Designing a minibinder for the HsdR N-terminal domain

The target is a bacterial type I restriction enzyme HsdR N-terminal domain-containing protein, possibly just one domain of it: MIEIVEKDTIFYENITRGIENNLISFSEDGNRIVYNCSRNYSTSFKNPEEKVRASYFVELVLDYLYPKEKIDIEVKVERRTPDDRADIVVYEDEKLKSPFLVVETKKMNFRF

The starting binder has 72 residues: EEEEEFYFQLIIFIYAKDSEEVKEYAEMHVKKLYDNHKDAVIFPEEFVFEDEDGDPLFAIKLDIFFRLKELQ

The predicted pose of the binder on its target:
Amino acid sequence: MIEIVEKDTIFYENITRGIENNLISFSEDGNRIVYNCSRNYSTSFKNPEEKVRASYFVELVLDYLYPKEKIDIEVKVERRTPDDRADIVVYEDEKLKSPFLVVETKKMNFRF
Amino acid sequence: EEEEEFYFQLIIFIYAKDSEEVKEYAEMHVKKLYDNHKDAVIFPEEFVFEDEDGDPLFAIKLDIFFRLKELQ
């Protein structure tokens, strides 16, 4: 009984509906993700930050209703973030020239 | 023996050429973030950046903290 650990339901819900709506897909071994955004971007799906990025990408499309064609992943963006890089960018249009929303994800460890 | 808790930080910058417009977008995002992540804590902060031509670009930073159980 104590071995049962509840999962974050919003994360599993987002991954599930992301797959169902063809926004994300996974390799057979589950170790790689493909983002079906403005392009097909593939990367490792092992670290927790990638899990957060995937979950929020799905929310951006399905809950915020941003067209996936206006979204790119792992982008260099000049003068829009402190390090000129972004994990997700939503552009104003499909020309992908004018970032409207720039997202970075971080994992934090706290001990109480 | 101590229990370790993991928090995730989501940092969002929203841009517009008009300061009132960027505030409206930020308010919509805050509302949806709370709807989706009821345990989230959100700190908004206003910024002004410059585009390539040196013109002002208004931004709002949303600094969001929430718990997401780590998956292996």
């Amino acid at each position: 009984m104590i071995e049962i650990v509840e999962k974050d339901t919003i994360f599993y819900e987002n991954i599930t509906r992301g797959i169902e709506n063809n926004l994300i897909s996974f390799s057979e071994d589950g170790n790689r993700i493909v983002y079906n955004c403005s392009r097909n971007y593939s990367t490792s799906f092992k670290n927790p930050e990638e899990k957060v990025r995937a979950s929020y990408f799905v929310e951006l499309v399905l809950d915020y209703l941003y067209p996936k064609e206006k979204i790119d992943i792992e982008v260099k963006v000049e003068r829009r973030t402190p390090d000129d890089r972004a994990d997700i960018v939503v552009y104003e249009d499909e020309k992908l020239k004018s970032p409207f929303l720039v997202v970075e994800t971080k994992k934090m460890n706290f001990r109480f | 023996e101590e229990e370790e808790e993991f928090y995730f930080q989501l940092i969002i910058f929203i841009y517009a050429k008009d300061s009132e417009e960027v505030k409206e977008y930020a308010e919509m995002h805050v509302k949806k973030l709370y709807d989706n992540h009821k345990d989230a804590v959100i700190f908004p902060e206003e910024f002004v950046f410059e585009d390539e031509d040196g013109d002002p670009l208004f931004a709002i930073k949303l600094d969001i903290f929430f718990r997401l159980k780590e998956l292996q």

The binder's first strand pairs with the target's strand from Phe100 to Lys107 and the loop beyond it. Its first helix lies against target Tyr56, Glu59, Asp63 and Tyr64, and its third strand reaches target Phe11. All structures and binding effects here come from computer prediction, with none measured in a laboratory. Every edit is to the binder, and each trial is compared with the baseline, the best design so far.

1. Do Tyr7 to Val and His29 to Trp push predicted affinity up or down? Down, sharply. Val7 keeps the backbone hydrogen bond to target Met108 but no longer reaches target Phe112. In the helix, Trp29 adds a contact with target Leu60 and gives up histidine's hydrogen bond to target Tyr66, while binder Lys32 lets go of target Asp63. The larger ring may crowd the helix, though either edit could be responsible.

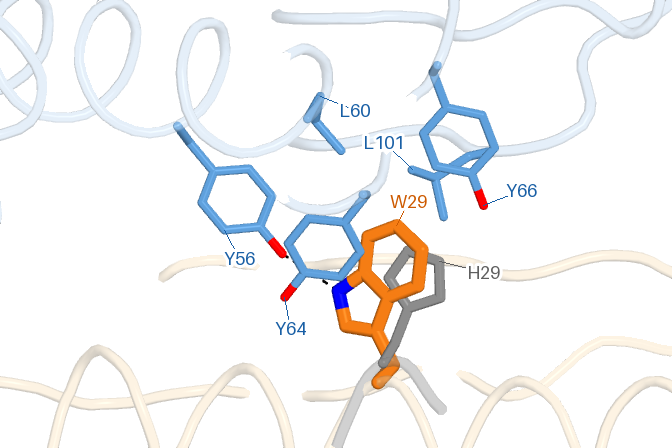
His29 to Trp near target Tyr64, Tyr66 and Leu101, with the old side chain gray, the new one orange and target residues blue. The close-ups each come from a single predicted structure, whose polar contacts are dashed; the description keeps to bonds found in a majority of the models.

2. Up, down or flat: predicted binding after Phe13 to Tyr, His29 to Trp and Leu57 to Lys? Far down. Tyr13 trades target Thr81 and Pro82 for Val102. Lys57 leaves target Arg80, a like charge, and binder Tyr15 loses that arginine too. Trp29 no longer contacts target Tyr66, and its presence in both large drops makes it a suspect.

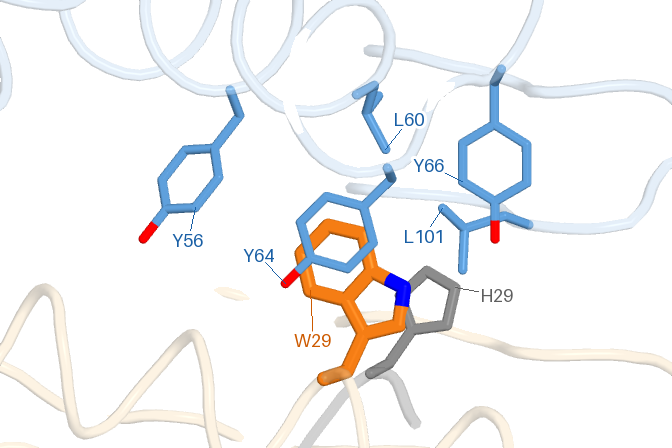
His29 to Trp among target Leu60, Tyr64, Tyr66 and Leu101.

3. Do Glu3 to Leu, Tyr7 to Ile and Lys32 to Ile reduce predicted binding? No, they increase it, and all three enter the baseline. Residue 3 has no lasting contact either way. Ile7, a shape well suited to strands, rests on target Met108 instead of Phe110 and Phe112. Ile32 stays against target Asp63 and Tyr64 without lysine's hydrogen bond. Elsewhere, binder Glu70 gains a salt bridge to target Lys51. No single edit can claim the gain.

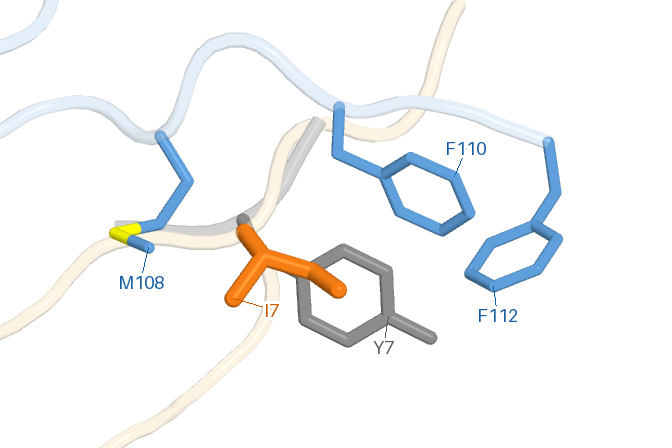
Tyr7 to Ile beside target Met108, Phe110 and Phe112.

4. Are Leu10 to Pro, Ile32 to Leu and Leu33 to Thr predicted to hurt or help binding? They hurt. Pro10 keeps target Tyr56 but loses Val103 and Thr105. Leu32 drops target Asp63, while Thr33 gains hydrogen bonds to target Tyr64. Proline lacks a backbone NH and fits poorly in a sheet, so it may distort the pairing strand; binder residues 6 to 8 each lose a contact as well.

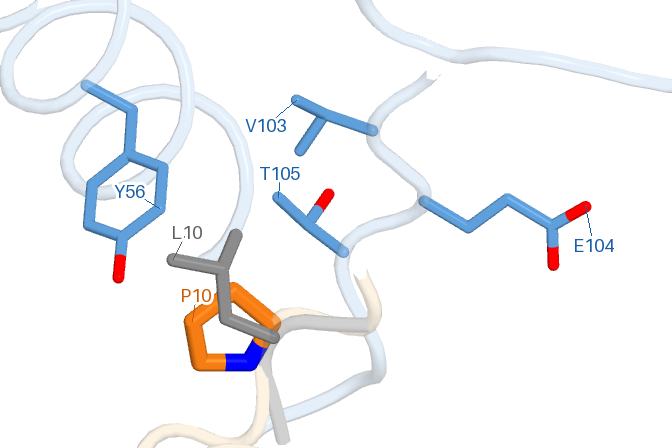
Leu10 to Pro facing target Tyr56, Val103 and Thr105.

5. Which way do Phe13 to Val and His37 to Asn move predicted affinity? Neither way, it seems. In the baseline, Phe13 holds target Val102 only through the backbone, which valine does equally well. Asn37, in a loop, loses histidine's hydrogen bond to target Glu59, apparently at little cost.

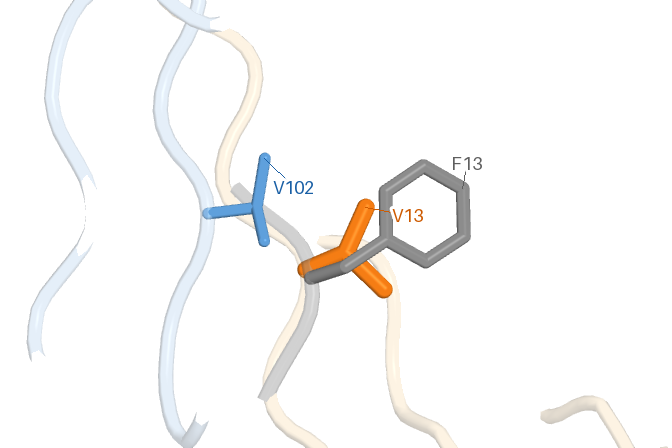
Phe13 to Val opposite target Val102.

6. Is modelled binding up, down or flat after Ile14 to Tyr, His29 to Phe and Leu33 to Phe? Down by a wide margin. Tyr14 adds a hydrogen bond to target Tyr66, and Phe33 settles against target Tyr56. Phe29, however, retains only target Tyr64, losing Tyr66, Leu101 and both of histidine's hydrogen bonds. Three larger rings may be more than this patch can hold.

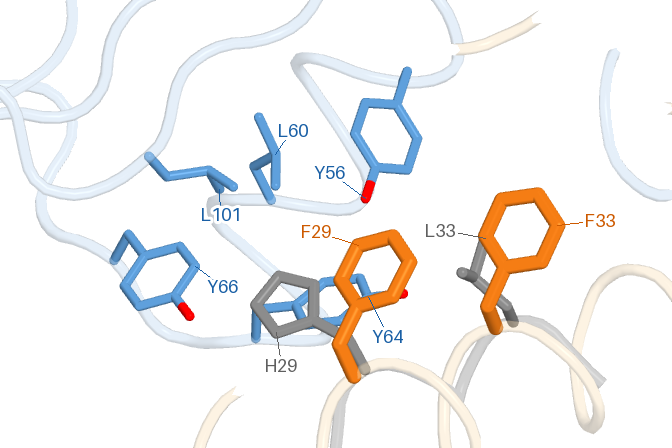
His29 to Phe and Leu33 to Phe near target Tyr56, Tyr64, Tyr66 and Leu101.

7. Do Gln9 to Asn, Leu10 to Val and Tyr15 to Phe weaken predicted binding? No, it holds. Asn9 and Phe15 preserve the backbone bonds to target Lys106 and Phe100, and Phe15 still lies on target Arg80. Val10 loses the same two contacts that proline did, which suggests proline's problem lies in the backbone. Binder His29 also loses its hydrogen bonds here, so their loss alone probably does not explain the earlier drops.

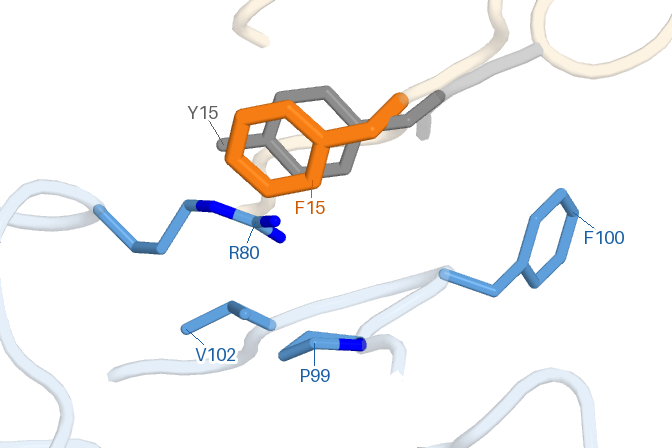
Tyr15 to Phe near target Arg80, Phe100 and Val102.

8. Do Phe6 to Tyr, Leu10 to Val and Glu70 to Asp hurt or help in the model? Neither, although the binder shifts position. Tyr6 moves from target Lys107 to Met108 and Phe110, and Val10 only grazes the target. The shorter Asp70 loses target Pro48 and the salt bridge to Lys51, so that charge pair looks dispensable.

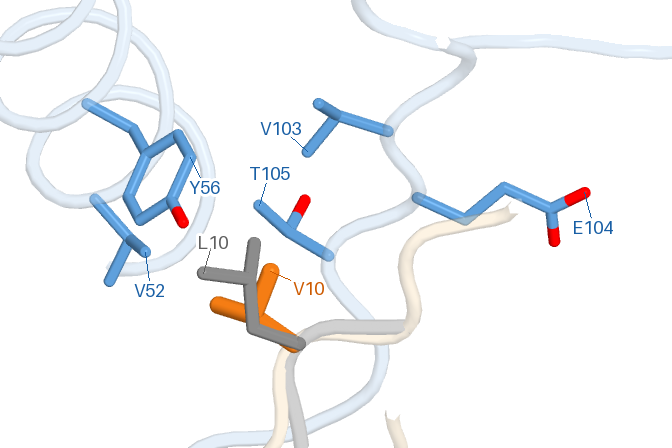
Leu10 to Val near target Val52, Tyr56, Val103 and Thr105.

9. Would you expect Phe66 to Leu and Glu70 to Arg to raise or lower predicted affinity? It stays about level. On the binder's third strand, Leu66 loses target Val52, and Arg70 leaves target Pro48 and Lys51 to brush Val5. Even a charge reversal is tolerated, consistent with a minor role for the salt bridge.

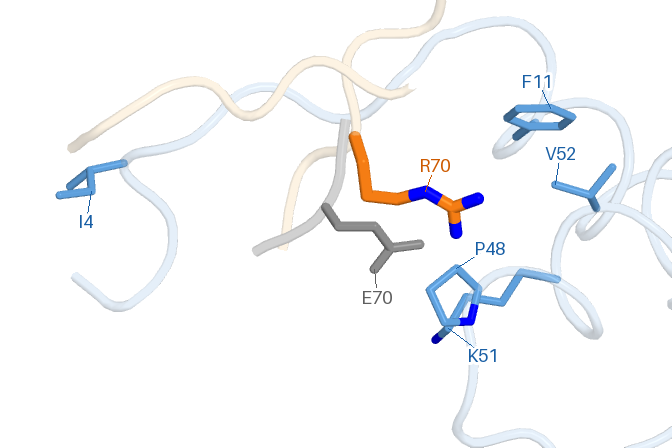
Glu70 to Arg near target Pro48 and Lys51.

10. Up, down or flat: computed binding after Ile7 to Arg, Gln9 to His and Tyr15 to Val? Flat. All three keep their backbone bonds to the target strand and its adjoining loop. Arg7 lies along target Met108 and Phe110, His9 touches Met108, and Val15 gives up target Arg80. The pairing seems to matter more than these particular side chains.

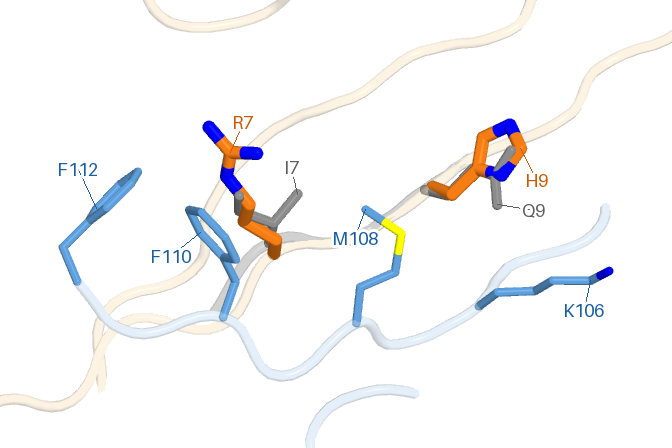
Ile7 to Arg and Gln9 to His beside target Lys106, Met108 and Phe110.

11. Do Leu68 to Trp and Lys69 to Ser reduce predicted binding? No, it is about unchanged. Trp68 keeps target Phe11 and extends to Lys51 and Val52. Ser69 skims target Lys7 and Asp8, much as lysine skimmed Glu6. There appears to be room for a large ring at 68, though its extra contacts bring no evident gain.

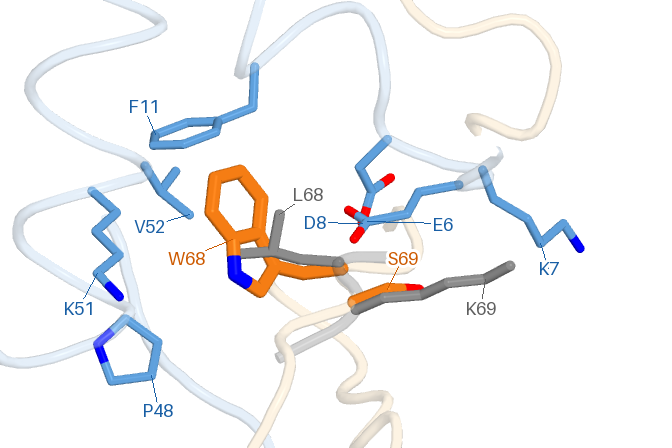
Leu68 to Trp and Lys69 to Ser near target Lys7, Asp8, Phe11, Lys51 and Val52.

12. Are Phe13 to Trp and Ile32 to Lys predicted to help or hurt? Neither. Trp13 makes just the backbone bond to target Val102, as phenylalanine and valine do. Lys32 touches target Asp63 and Tyr64 like isoleucine, probably through its hydrocarbon stem. Restoring it costs little here, which hints that Ile32 is not the sole source of the gain in trial 3.

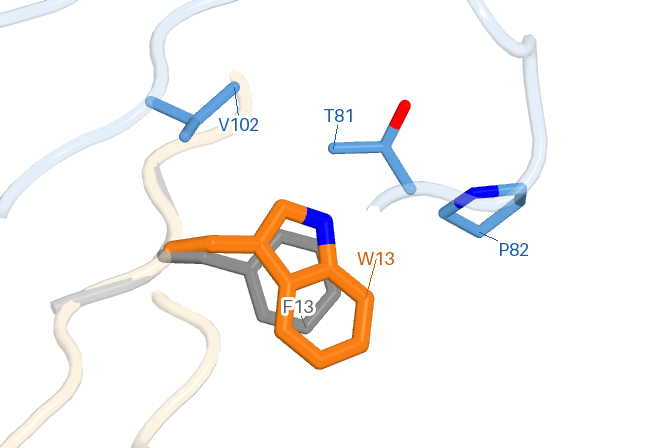
Phe13 to Trp near target Thr81, Pro82 and Val102.

13. Do Tyr25 to Lys and Lys69 to Tyr push predicted affinity up or down? Up, and both join the baseline. Lys25, in the helix, keeps tyrosine's contact with target Phe100. Where Lys69 hardly reached the target, Tyr69 lies against its Lys7 and Asp8 and forms a backbone hydrogen bond to Asp8. This new hold on a target loop is a plausible cause, though the edits are not tested apart. The gain comes despite binder Glu70 losing its salt bridge.

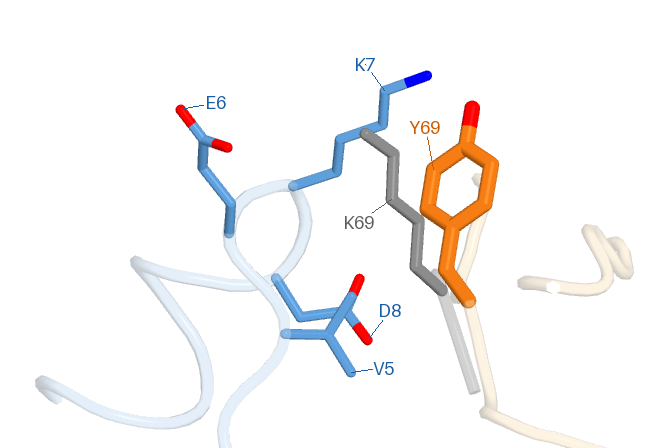
Lys69 to Tyr beside target Lys7 and Asp8.

14. Is predicted binding up, down or flat after Ile11 to Val, Leu68 to Gly and Glu70 to Arg? Down. Val11 keeps isoleucine's contacts with target Glu104 and Lys106, and Arg70, tolerated in trial 9, swaps target Pro48 for Ile2. Gly68 loses target Asp8, Phe11 and Lys51, and binder Ile7 loses its backbone bond to target Met108. Glycine is the likeliest cause, since it removes a hydrophobic contact and can loosen a strand.

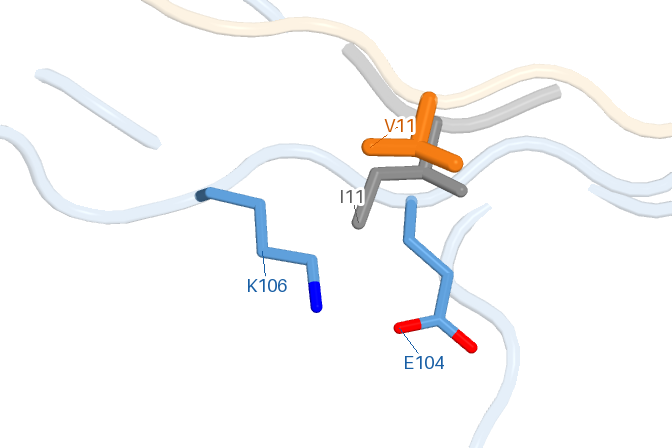
Ile11 to Val beside target Glu104 and Lys106.

15. Do Glu5 to Tyr, Leu10 to Pro and Tyr15 to Trp reduce predicted binding? Yes, greatly. Tyr5, where glutamate had no stable contact, extends the backbone pairing to target Phe110 and touches Phe112. Trp15 adds target Leu101 and Val102. Between them, Pro10 all but loses the target, and binder Phe8 leaves target Pro48 and Glu49. Additions at the strand's ends apparently cannot offset a proline in its middle.

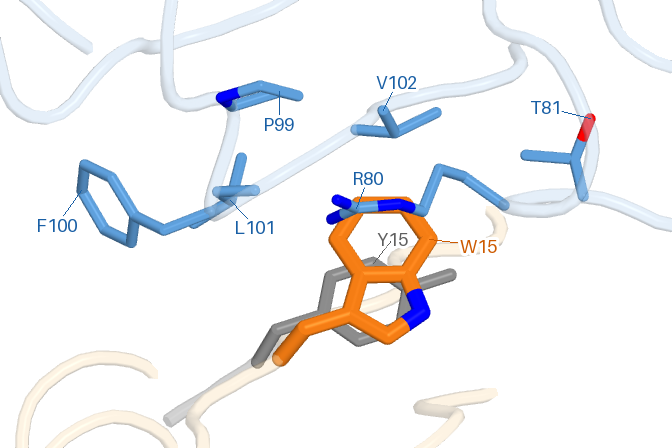
Tyr15 to Trp near target Arg80, Phe100, Leu101 and Val102.

16. Do Glu5 to Ile, Ile11 to Val and His29 to Phe hurt or help modelled binding? They hurt it badly. Ile5 pairs with target Phe110, and Val11 keeps its backbone bond to target Glu104 but loses Lys106. Phe29 gains target Tyr56 while losing Tyr66 and both hydrogen bonds. A bulkier, less polar ring at 29 again accompanies a large drop, although the other two edits cannot be cleared.

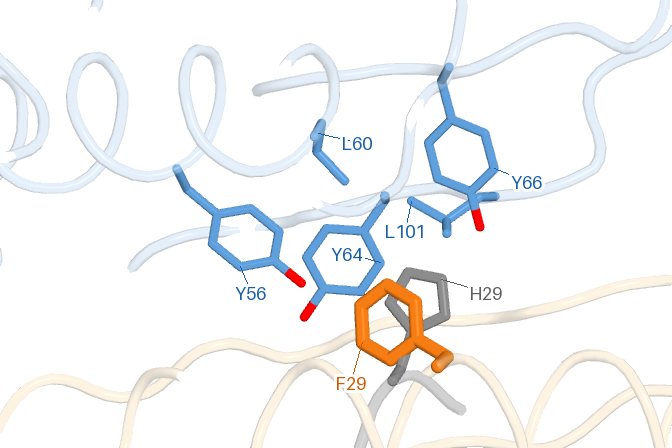
His29 to Phe among target Tyr56, Tyr64, Tyr66 and Leu101.

17. Which way do Leu3 to Lys and Ile12 to Val send predicted affinity? Neither way to speak of. Lys3 gives up leucine's contact with target Val5. Val12, one carbon smaller than isoleucine, still reaches target Tyr56, Leu101 and Val103, so this hydrophobic patch seems to accept either.

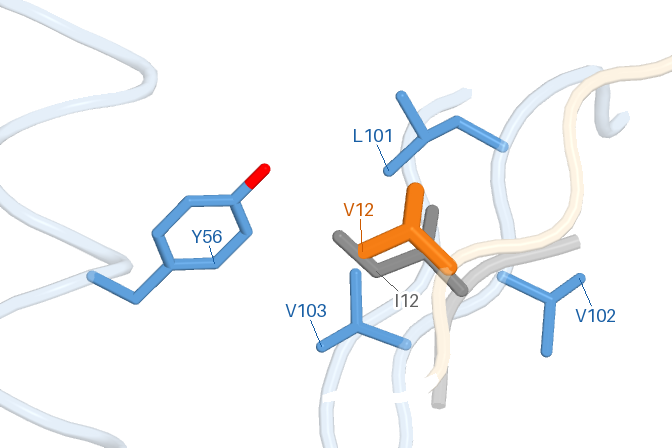
Ile12 to Val against target Tyr56, Leu101 and Val103.

The best design overall comes from trial 13 and carries Glu3 to Leu, Tyr7 to Ile, Tyr25 to Lys, Lys32 to Ile and Lys69 to Tyr. It is predicted to bind far better than the starting design, with a confidently modelled interface: EELEEFIFQLIIFIYAKDSEEVKEKAEMHVKILYDNHKDAVIFPEEFVFEDEDGDPLFAIKLDIFFRLYELQ

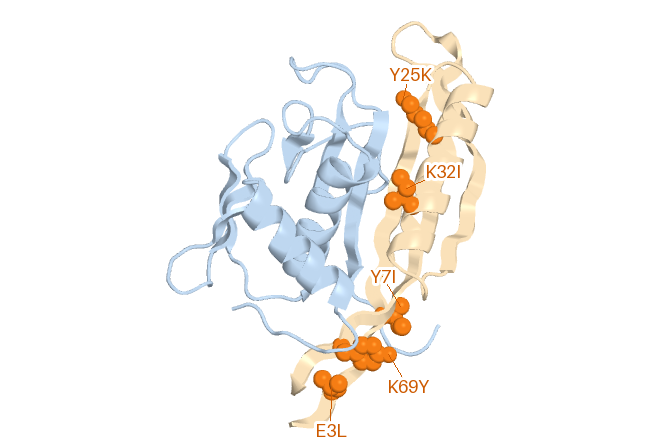
The final complex, with the target pale blue, the binder pale orange and side chains that differ from the start as orange spheres.

The predictions favor an unbroken binder strand whose residues 7, 9, 11, 13 and 15 form backbone bonds with target Met108, Lys106, Glu104, Val102 and Phe100. Side chains at 7, 9, 13 and 15 can vary considerably. The intervening binder residues supply hydrophobic contact: Phe8 against target Pro48 and Val52, and leucine or valine at 10 and isoleucine or valine at 12 near target Tyr56.

In the binder's helix, they favor the compact, polar His29 among target Tyr64, Tyr66 and Leu101, with isoleucine or lysine at 32. On the third strand, they favor leucine or tryptophan at 68 against target Phe11 and tyrosine at 69 against target Lys7 and Asp8, while the charge at 70 matters little.

Because edits always come in groups, the warnings are inferences. Avoid tryptophan or phenylalanine at 29 and proline at 10, each of which repeatedly accompanies weaker predicted binding, and, on thinner evidence, glycine at 68.